Researcher: The target is a PepSY domain-containing protein from Rhodobacterales: MLKRSVQILALATLIPVAALASSDKPSPDVEAKIRATLTEQGYEVRKVEKEDGEYEAYALKDGQKLEIYMNDKMEIIRIEED

The starting antibody Fv, with its heavy (HC) and light (LC) chains each numbered sequentially, is: VH: QVQLQESGPGLVAPSQSLSITCTVSGFPLISYTVNWVRQPPGKGLEWLGMIHRRGKTAYNSALKSRLSISKDNSKSQVFLKMNSLHTDDTARYYCARRIRKTLRYWGQGTTVTVSS VL: DIVLTQSPASLSASVGETVTITCRASGNIDDYLAWYQQKQGKSPQLLVYYAEFMMDGVPSRFSGSGSGTQYSLKINSLQPDDFGSYYCQHTGGYKTFGGGTKLEIK

Structure prediction before any mutation:
Amino acid sequence: MLKRSVQILALATLIPVAALASSDKPSPDVEAKIRATLTEQGYEVRKVEKEDGEYEAYALKDGQKLEIYMNDKMEIIRIEED
Amino acid sequence: QVQLQESGPGLVAPSQSLSITCTVSGFPLISYTVNWVRQPPGKGLEWLGMIHRRGKTAYNSALKSRLSISKDNSKSQVFLKMNSLHTDDTARYYCARRIRKTLRYWGQGTTVTVSS
Amino acid sequence: DIVLTQSPASLSASVGETVTITCRASGNIDDYLAWYQQKQGKSPQLLVYYAEFMMDGVPSRFSGSGSGTQYSLKINSLQPDDFGSYYCQHTGGYKTFGGGTKLEIK
Repeated sequence: MLKRSVQILALATLIPVAALASSDKPSPDVEAKIRATLTEQGYEVRKVEKEDGEYEAYALKDGQKLEIYMNDKMEIIRIEED
Repeated sequence: QVQLQESGPGLVAPSQSLSITCTVSGFPLISYTVNWVRQPPGKGLEWLGMIHRRGKTAYNSALKSRLSISKDNSKSQVFLKMNSLHTDDTARYYCARRIRKTLRYWGQGTTVTVSS
Repeated sequence: DIVLTQSPASLSASVGETVTITCRASGNIDDYLAWYQQKQGKSPQLLVYYAEFMMDGVPSRFSGSGSGTQYSLKINSLQPDDFGSYYCQHTGGYKTFGGGTKLEIK
């Protein structure tokens, strides 16, 4: 009587994160990949965002605040100092 | 120098359509998302919508049926259209350029009065 | 849609006082929150992004904090230049603004 109810109660139904994350957050795997790549290039990554299938990172390097724009393949397309 | 400037009709009759142009300079419009915000006299800010650098749009859900945002990258212009105007649409209309999902650069705004 | 409830709606304070303005979200907004200052007759100016990071040039007496559904803007030792209106904004999905807080000199 104990066990199967636990698996059902694990609420395998995923609440769609679409309302909060689909437009604002990358998947954990994508975020980890972006953070690793940028850290390897010397950036201190503060935030990774997703918008319209593309990615953005707020990062620091040498005391400079940077916005790093990436395409849907996580390739850097522009870096803006601001 | 990043600049945005709104140009609109000033006075519009109810039930007509509103068209406002945001002319930008100091940055390539193809590379940035632009937002529209309005503020009725003496009241707070209301986000209207945005156009992403690649042209996809998003709108305030309460106004979506009446709004259309488009742009012309080569002319550095973003366009706001609002149909079926009400007197409650009287406001100062702003365009703004985002950074870090926030609205860093704002135009001075243009006042639109909806009145008979 | 996320609704932001900003409080107080208005606040009178003296130069030198410390004030706190709050912004409560109807659901988790995961630090996607900005604060803007608007002086009468002017366009809004961005103060805070991602709930806690300050724009360059914002005096250190300003600070943003919070997480989840509860966020605050604190202004220590008010100066004459600090009076005006303050707005929070959810910067994710729906981009909604709070109702504003008018900070007036007492």

Modeller: All structures and outcomes here come from computational predictions, not measurements.

Researcher: HC Tyr32 rests against the target's Arg78 and Glu80 and hydrogen-bonds to both. What's the likely effect of HC Y32K?

Modeller: A predicted loss in binding. Lysine forms a salt bridge with Glu80, but the ring's contacts go, along with HC Ser31's bond to Arg78 and HC Arg97's bridge to Glu80. Charge alone apparently cannot replace them.

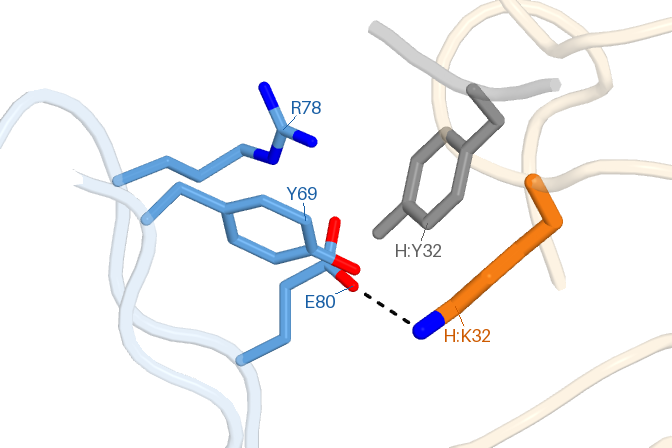
HC Y32K is shown near target Arg78 and Glu80, with the old side chain gray, the new one orange and target residues blue. Only one of the repeated predictions is pictured each time, with dashes for its possible hydrogen bonds; the text follows the consensus of the predictions, so the two can differ.

Researcher: HC Arg54 pairs with target Asp52 and Glu54, while LC Tyr50 touches target Lys47, Glu49 and Tyr58. How would HC R54E/LC Y50H change the interaction?

Modeller: It is predicted to weaken it. No reliable binding arrangement emerges, so contacts cannot explain why. Glutamate among acids plausibly causes repulsion, but either replacement could be responsible.

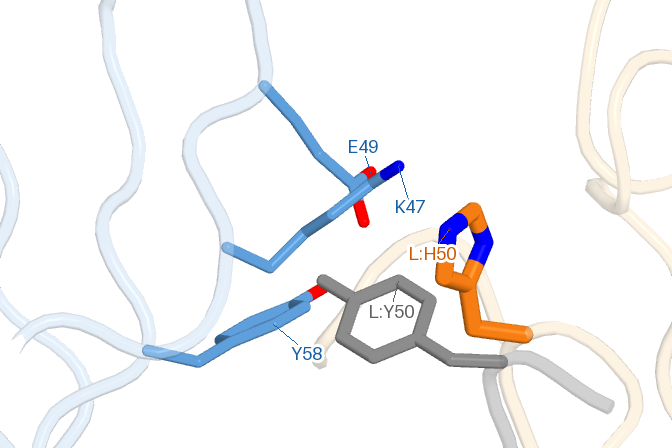
LC Y50H is shown with target Lys47, Glu49 and Tyr58.

Researcher: HC R54F/LC Y32F changes that same arginine and a tyrosine that bonds to the target's Asp24 backbone and touches Lys47 and Glu49. Claim: it is predicted to bind better than the running best. Agree or disagree?

Modeller: Disagree; predicted binding is worse. HC Phe54 only grazes target Glu54, and LC Phe32 keeps its packing but lacks the hydroxyl for the backbone bond. Losing polar contacts at either site may account for it.

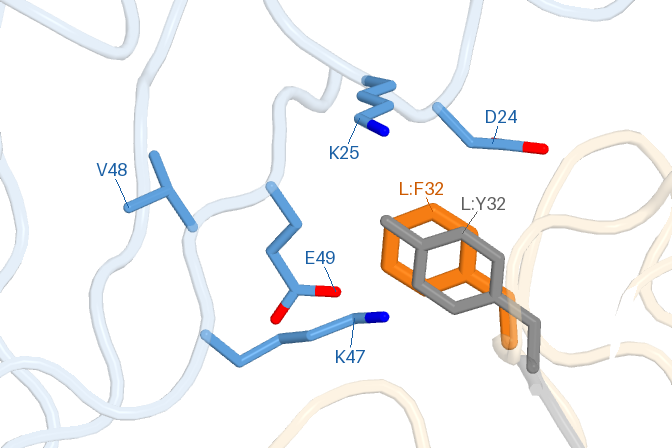
LC Y32F is shown with target Asp24, Lys25, Lys47 and Glu49.

Researcher: True or false: LC Y32R, replacing only that tyrosine beside target Asp24, Lys47 and Glu49, would outperform the running best.

Modeller: True, it is predicted to, and this design becomes the running best. Arginine forms a salt bridge with target Glu49 and bonds to the Val48 backbone. These seem to outweigh the nearby positive charge of Lys47 and the loss of HC Arg100's bridge to target Glu67.

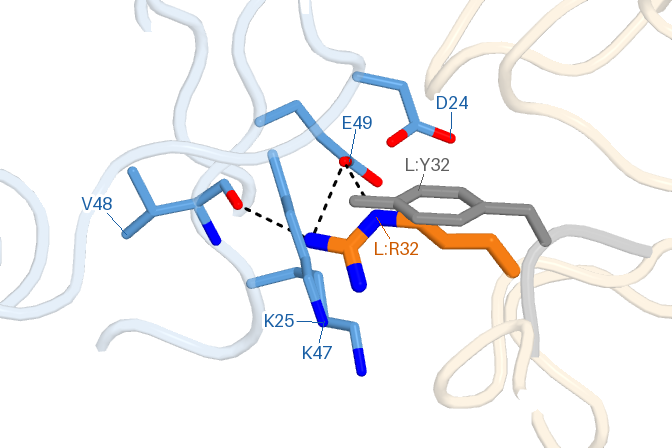
LC Y32R is shown with target Lys47, Val48 and Glu49.

Researcher: HC Ser31 bonds through its backbone to target Arg78. LC Tyr50 lies against target Lys47, Glu49 and Tyr58, hydrogen-bonding to Glu49. Does HC S31R/LC Y50L help or hurt?

Modeller: It helps predicted binding, so both replacements join LC Y32R in the running best. HC Arg31 pairs with target Glu80 while lying against the like-charged Arg78. LC Leu50 meets target Arg46, Lys47 and Tyr58, and HC Ile99 and Arg100 gain packing against target Glu67 and Lys65, respectively. A better fit may offset salt bridges lost elsewhere, though this design cannot separate the replacements.

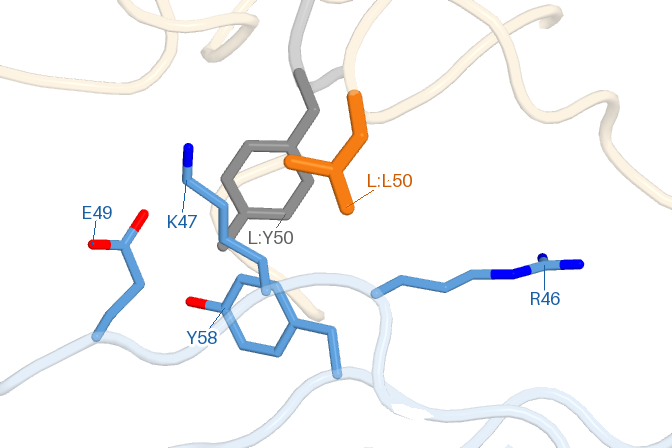
LC Y50L is shown with target Arg46, Lys47, Glu49 and Tyr58.

Researcher: What verdict would you give HC R31H, replacing the arginine that touches target Arg78 and Glu80?

Modeller: Neutral; predicted binding is about level, and arginine stays. Histidine leans on Arg78 and bonds to it through the backbone. The Glu80 bridge looks dispensable, perhaps because it comes with repulsion from Arg78.

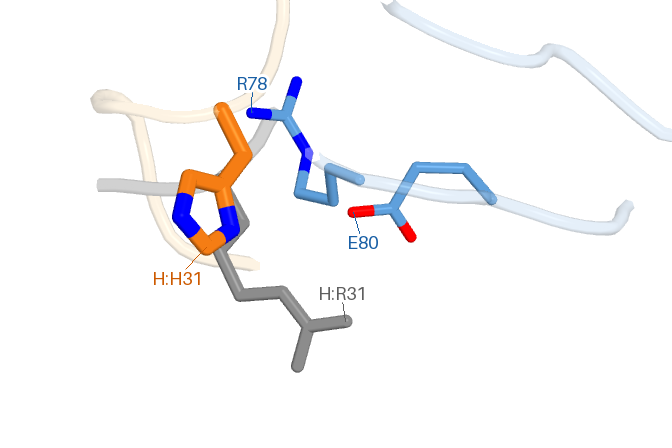
HC R31H is shown with target Arg78 and Glu80.

Researcher: HC His52 hydrogen-bonds to target Asp52, and LC Leu50 touches target Arg46, Lys47 and Tyr58. What's the likely effect of HC H52S/LC L50Y?

Modeller: No real change is predicted, so neither is kept. Serine preserves the Asp52 bond, and tyrosine trades Arg46 for Glu49. HC Thr33, Arg98 and Arg100 gain polar contacts with target acids, while other contacts go. The replacements could each be neutral or could cancel out.

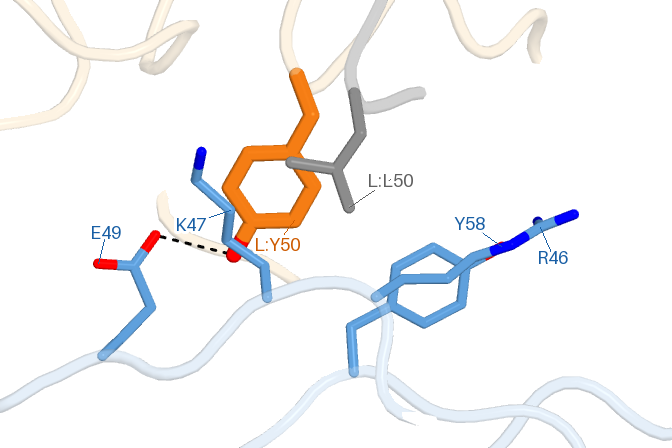
LC L50Y is shown with target Arg46, Lys47, Glu49 and Tyr58.

Researcher: LC Phe53 rests against target Arg46. How would LC F53Y change the interaction?

Modeller: It is expected to leave it about the same, and phenylalanine stays. Tyrosine also rests against Arg46, suggesting that the ring does the work and the hydroxyl adds little.

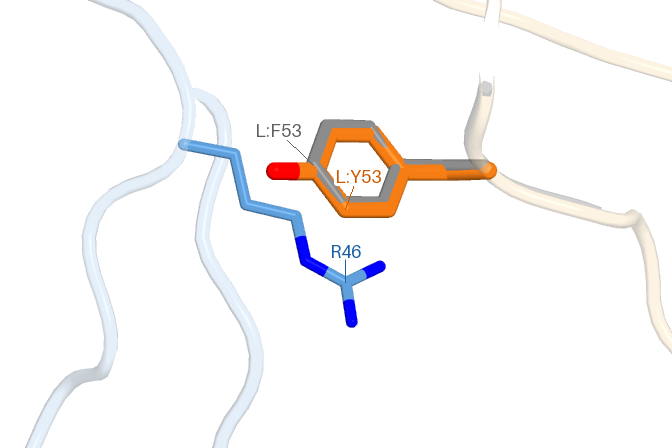
LC F53Y is shown beside target Arg46, with the old binder laid onto the new pose.

Researcher: Take LC L50Y alone, replacing the leucine against target Arg46, Lys47 and Tyr58. Claim: its predicted binding beats the running best. Agree or disagree?

Modeller: Disagree; it is predicted to bind far worse. Tyrosine regains its bond to target Glu49 but leaves Arg46, while HC Arg100 loses target Lys65 and HC Lys101 loses Tyr58. The larger ring may disturb how that HC loop sits. This supports leucine here and suggests that HC H52S compensates for tyrosine in the paired design.

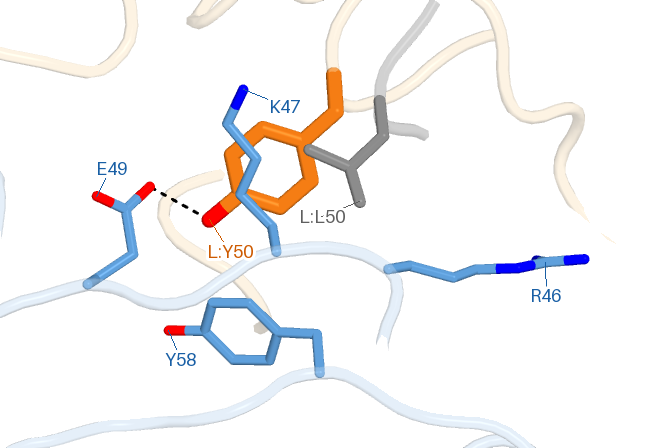
LC L50Y is shown among target Arg46, Lys47, Glu49 and Tyr58.

Researcher: HC Arg31 contacts target Arg78 and Glu80. LC Tyr49, a framework residue, hydrogen-bonds to target Arg46 and touches Lys65. True or false: HC R31S/LC Y49K would outperform the running best.

Modeller: False, it is predicted to fall far short, with no dependable arrangement to read contacts from. Lysine between two positive target residues may be repelled, but the serine could also contribute.

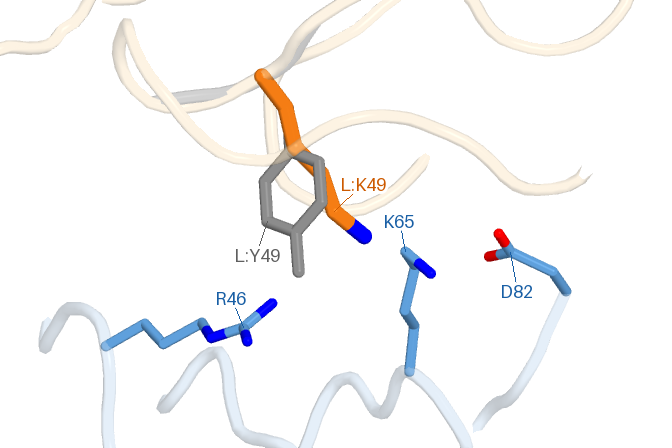
LC Y49K is shown near target Arg46, Lys65 and Asp82, with the variant laid onto the earlier design's pose.

Researcher: HC Lys101 bridges to target Glu51 and Glu56 and contacts Tyr58, which LC Leu50 also touches. Does HC K101R/LC L50Y help or hurt?

Modeller: It hurts predicted binding. HC Arg101 keeps the Glu56 bridge but loses the Glu51 bridge and the Tyr58 contact, and LC Tyr50 again trades target Arg46 for Glu49. Given its effect alone, tyrosine is the likelier cause.

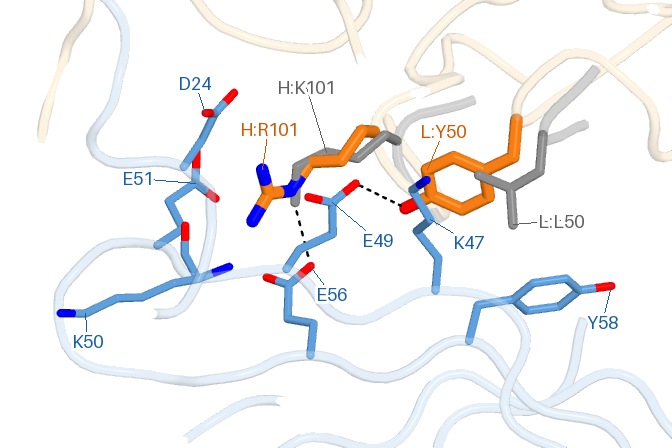
HC K101R/LC L50Y is shown with target Glu49, Glu51, Glu56 and Tyr58.

Researcher: LC Arg32 pairs with target Glu49 and lies against Lys25 and Lys47. What verdict would you give LC R32L?

Modeller: Unfavourable; predicted binding drops sharply. Leucine touches Lys47 and Glu49 but cannot form the salt bridge, and HC Lys101 loses its bonds to target Glu56 and Tyr58. As with tyrosine here, packing seems a poor substitute for positive charge.

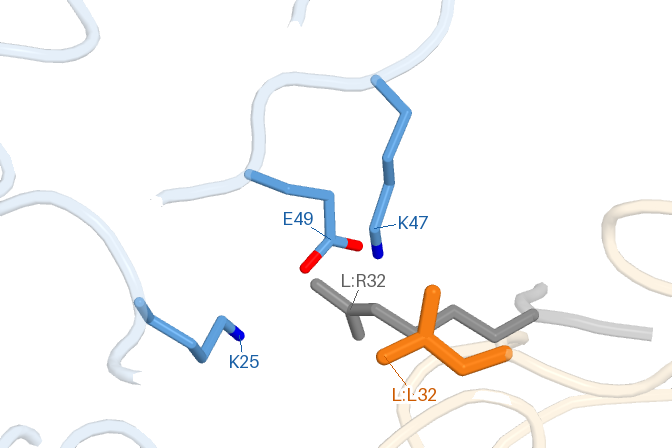
LC R32L is shown with target Lys25, Lys47 and Glu49.

Researcher: What's the likely effect of LC F53S, replacing the ring that rests on target Arg46?

Modeller: A large predicted loss. Serine hardly reaches Arg46, and HC Tyr32, Ile99 and Arg100 each lose a packing contact. Since tyrosine is tolerated, a broad ring against Arg46 probably helps seat the whole interface.

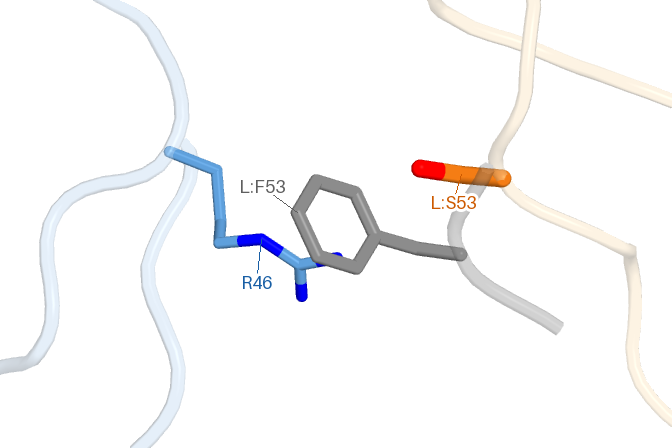
LC F53S is shown beside target Arg46.

Researcher: HC Arg100 lies along target Tyr58, Lys65 and Glu67 and pairs with Asp82, while LC Arg32 pairs with target Glu49. How would HC R100H/LC R32Y change the interaction?

Modeller: It is predicted to weaken it greatly, and the binder shifts. HC His100 touches only target Tyr58 and Glu67, while LC Tyr32 returns to the target's Asp24 backbone. Both arginines' salt bridges disappear, and either loss could matter.

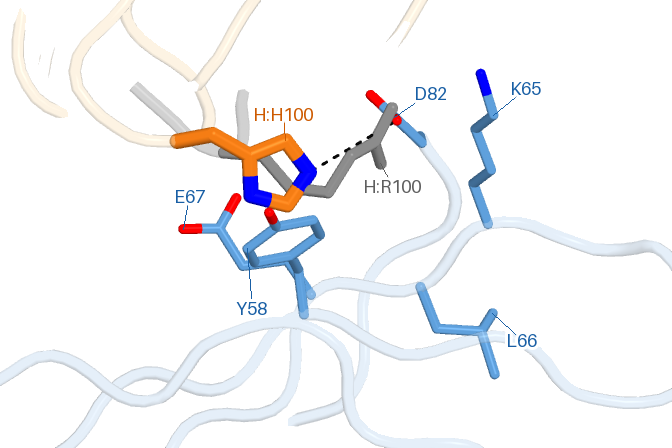
HC R100H is shown with target Tyr58, Lys65, Glu67 and Asp82.

Researcher: HC Arg98 bridges to target Glu51. Claim: HC R98K is predicted to bind better than the running best. Agree or disagree?

Modeller: Disagree; modelled binding is worse. Lysine reaches both target Glu51 and Glu56, but HC Lys101 loses its own Glu56 bridge, and HC Ile99 and Arg100 lose packing against target Glu67. The extra bridge seems to come at its neighbours' expense.

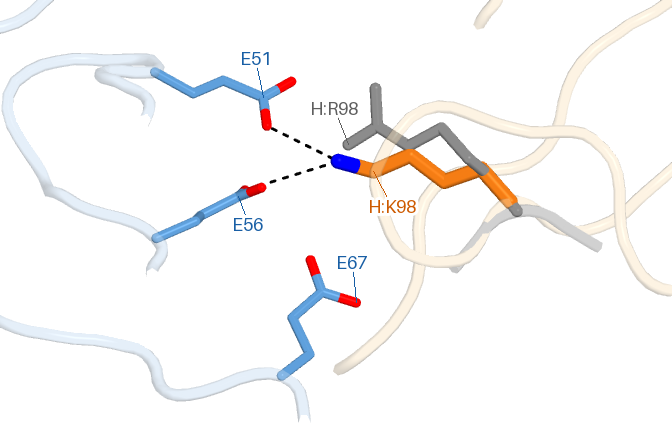
HC R98K is shown with target Glu51, Glu56 and Glu67.

Researcher: HC Thr33 has no consistent target contact, and HC Lys101 engages target Glu51, Glu56 and Tyr58. True or false: HC T33F/HC K101R would outperform the running best.

Modeller: False, a rough tie is predicted, so neither is kept. HC Phe33 rests on target Glu51, and HC Arg101 bridges to target Glu49 and Glu51. HC Arg54 loses packing against target Asp52 and Glu54, so gains and losses may balance.

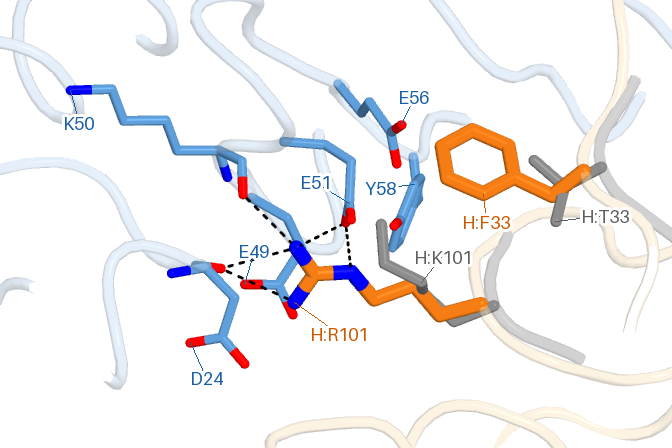
HC T33F/HC K101R is shown with target Glu49, Glu51, Glu56 and Tyr58.

Researcher: HC Arg31 contacts target Arg78 and Glu80, and LC Phe53 leans on target Arg46. Does HC R31F/LC F53E help or hurt?

Modeller: It hurts predicted binding, although LC Glu53 forms a salt bridge with Arg46. HC Phe31 contacts Arg78 much as the tolerated histidine does, making the missing LC ring the likelier cause, though neither replacement is isolated.

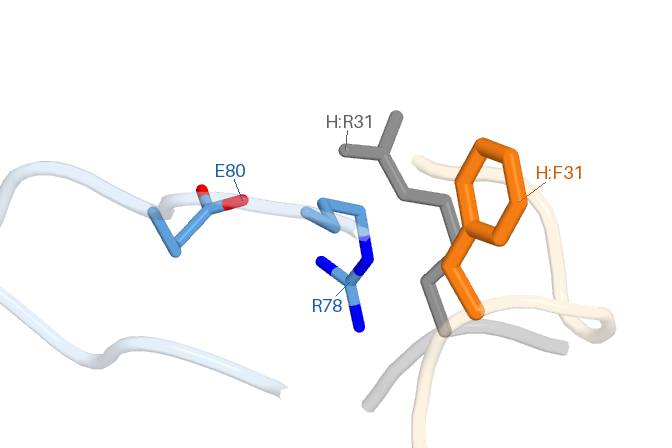
HC R31F is shown with target Arg78 and Glu80.

Researcher: Which design is best overall?

Modeller: HC S31R/LC Y32R/LC Y50L, predicted to bind far better than the start, with moderate confidence in its modelled interface: VH: QVQLQESGPGLVAPSQSLSITCTVSGFPLIRYTVNWVRQPPGKGLEWLGMIHRRGKTAYNSALKSRLSISKDNSKSQVFLKMNSLHTDDTARYYCARRIRKTLRYWGQGTTVTVSS VL: DIVLTQSPASLSASVGETVTITCRASGNIDDRLAWYQQKQGKSPQLLVYLAEFMMDGVPSRFSGSGSGTQYSLKINSLQPDDFGSYYCQHTGGYKTFGGGTKLEIK

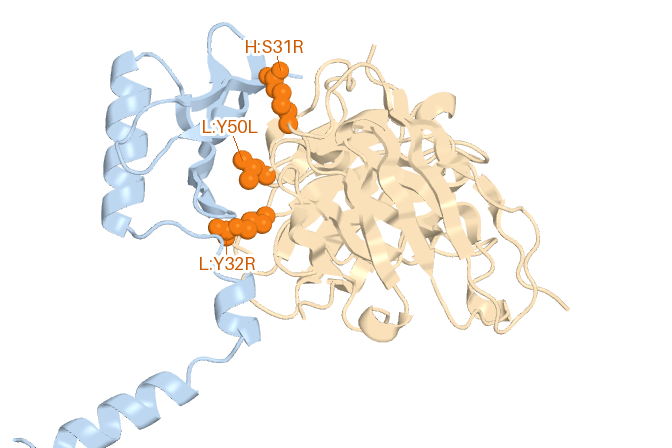
The final complex is shown with the target pale blue, the binder pale orange and the side chains of HC S31R/LC Y32R/LC Y50L as orange spheres.

Researcher: What does this target want from a binder?

Modeller: The predictions favor positive side chains facing its acids: LC Arg32 at target Glu49, HC Arg53 and Arg54 around target Asp52, Glu54 and Glu56, HC Arg98 and Lys101 at target Glu51, and HC Arg100 at target Asp82.

Its basic patches seem to prefer packing. That means leucine at LC 50 against target Arg46, Lys47 and Tyr58, an aromatic ring at LC 53 on target Arg46, tyrosine at HC 32 near target Arg78 and Glu80, and probably tyrosine at LC 49. HC 31 accepts arginine or histidine.

The predictions argue against leucine or tyrosine at LC 32, tyrosine alone at LC 50, lysine at HC 98, and trading an interface ring for a charge, even one that makes a salt bridge.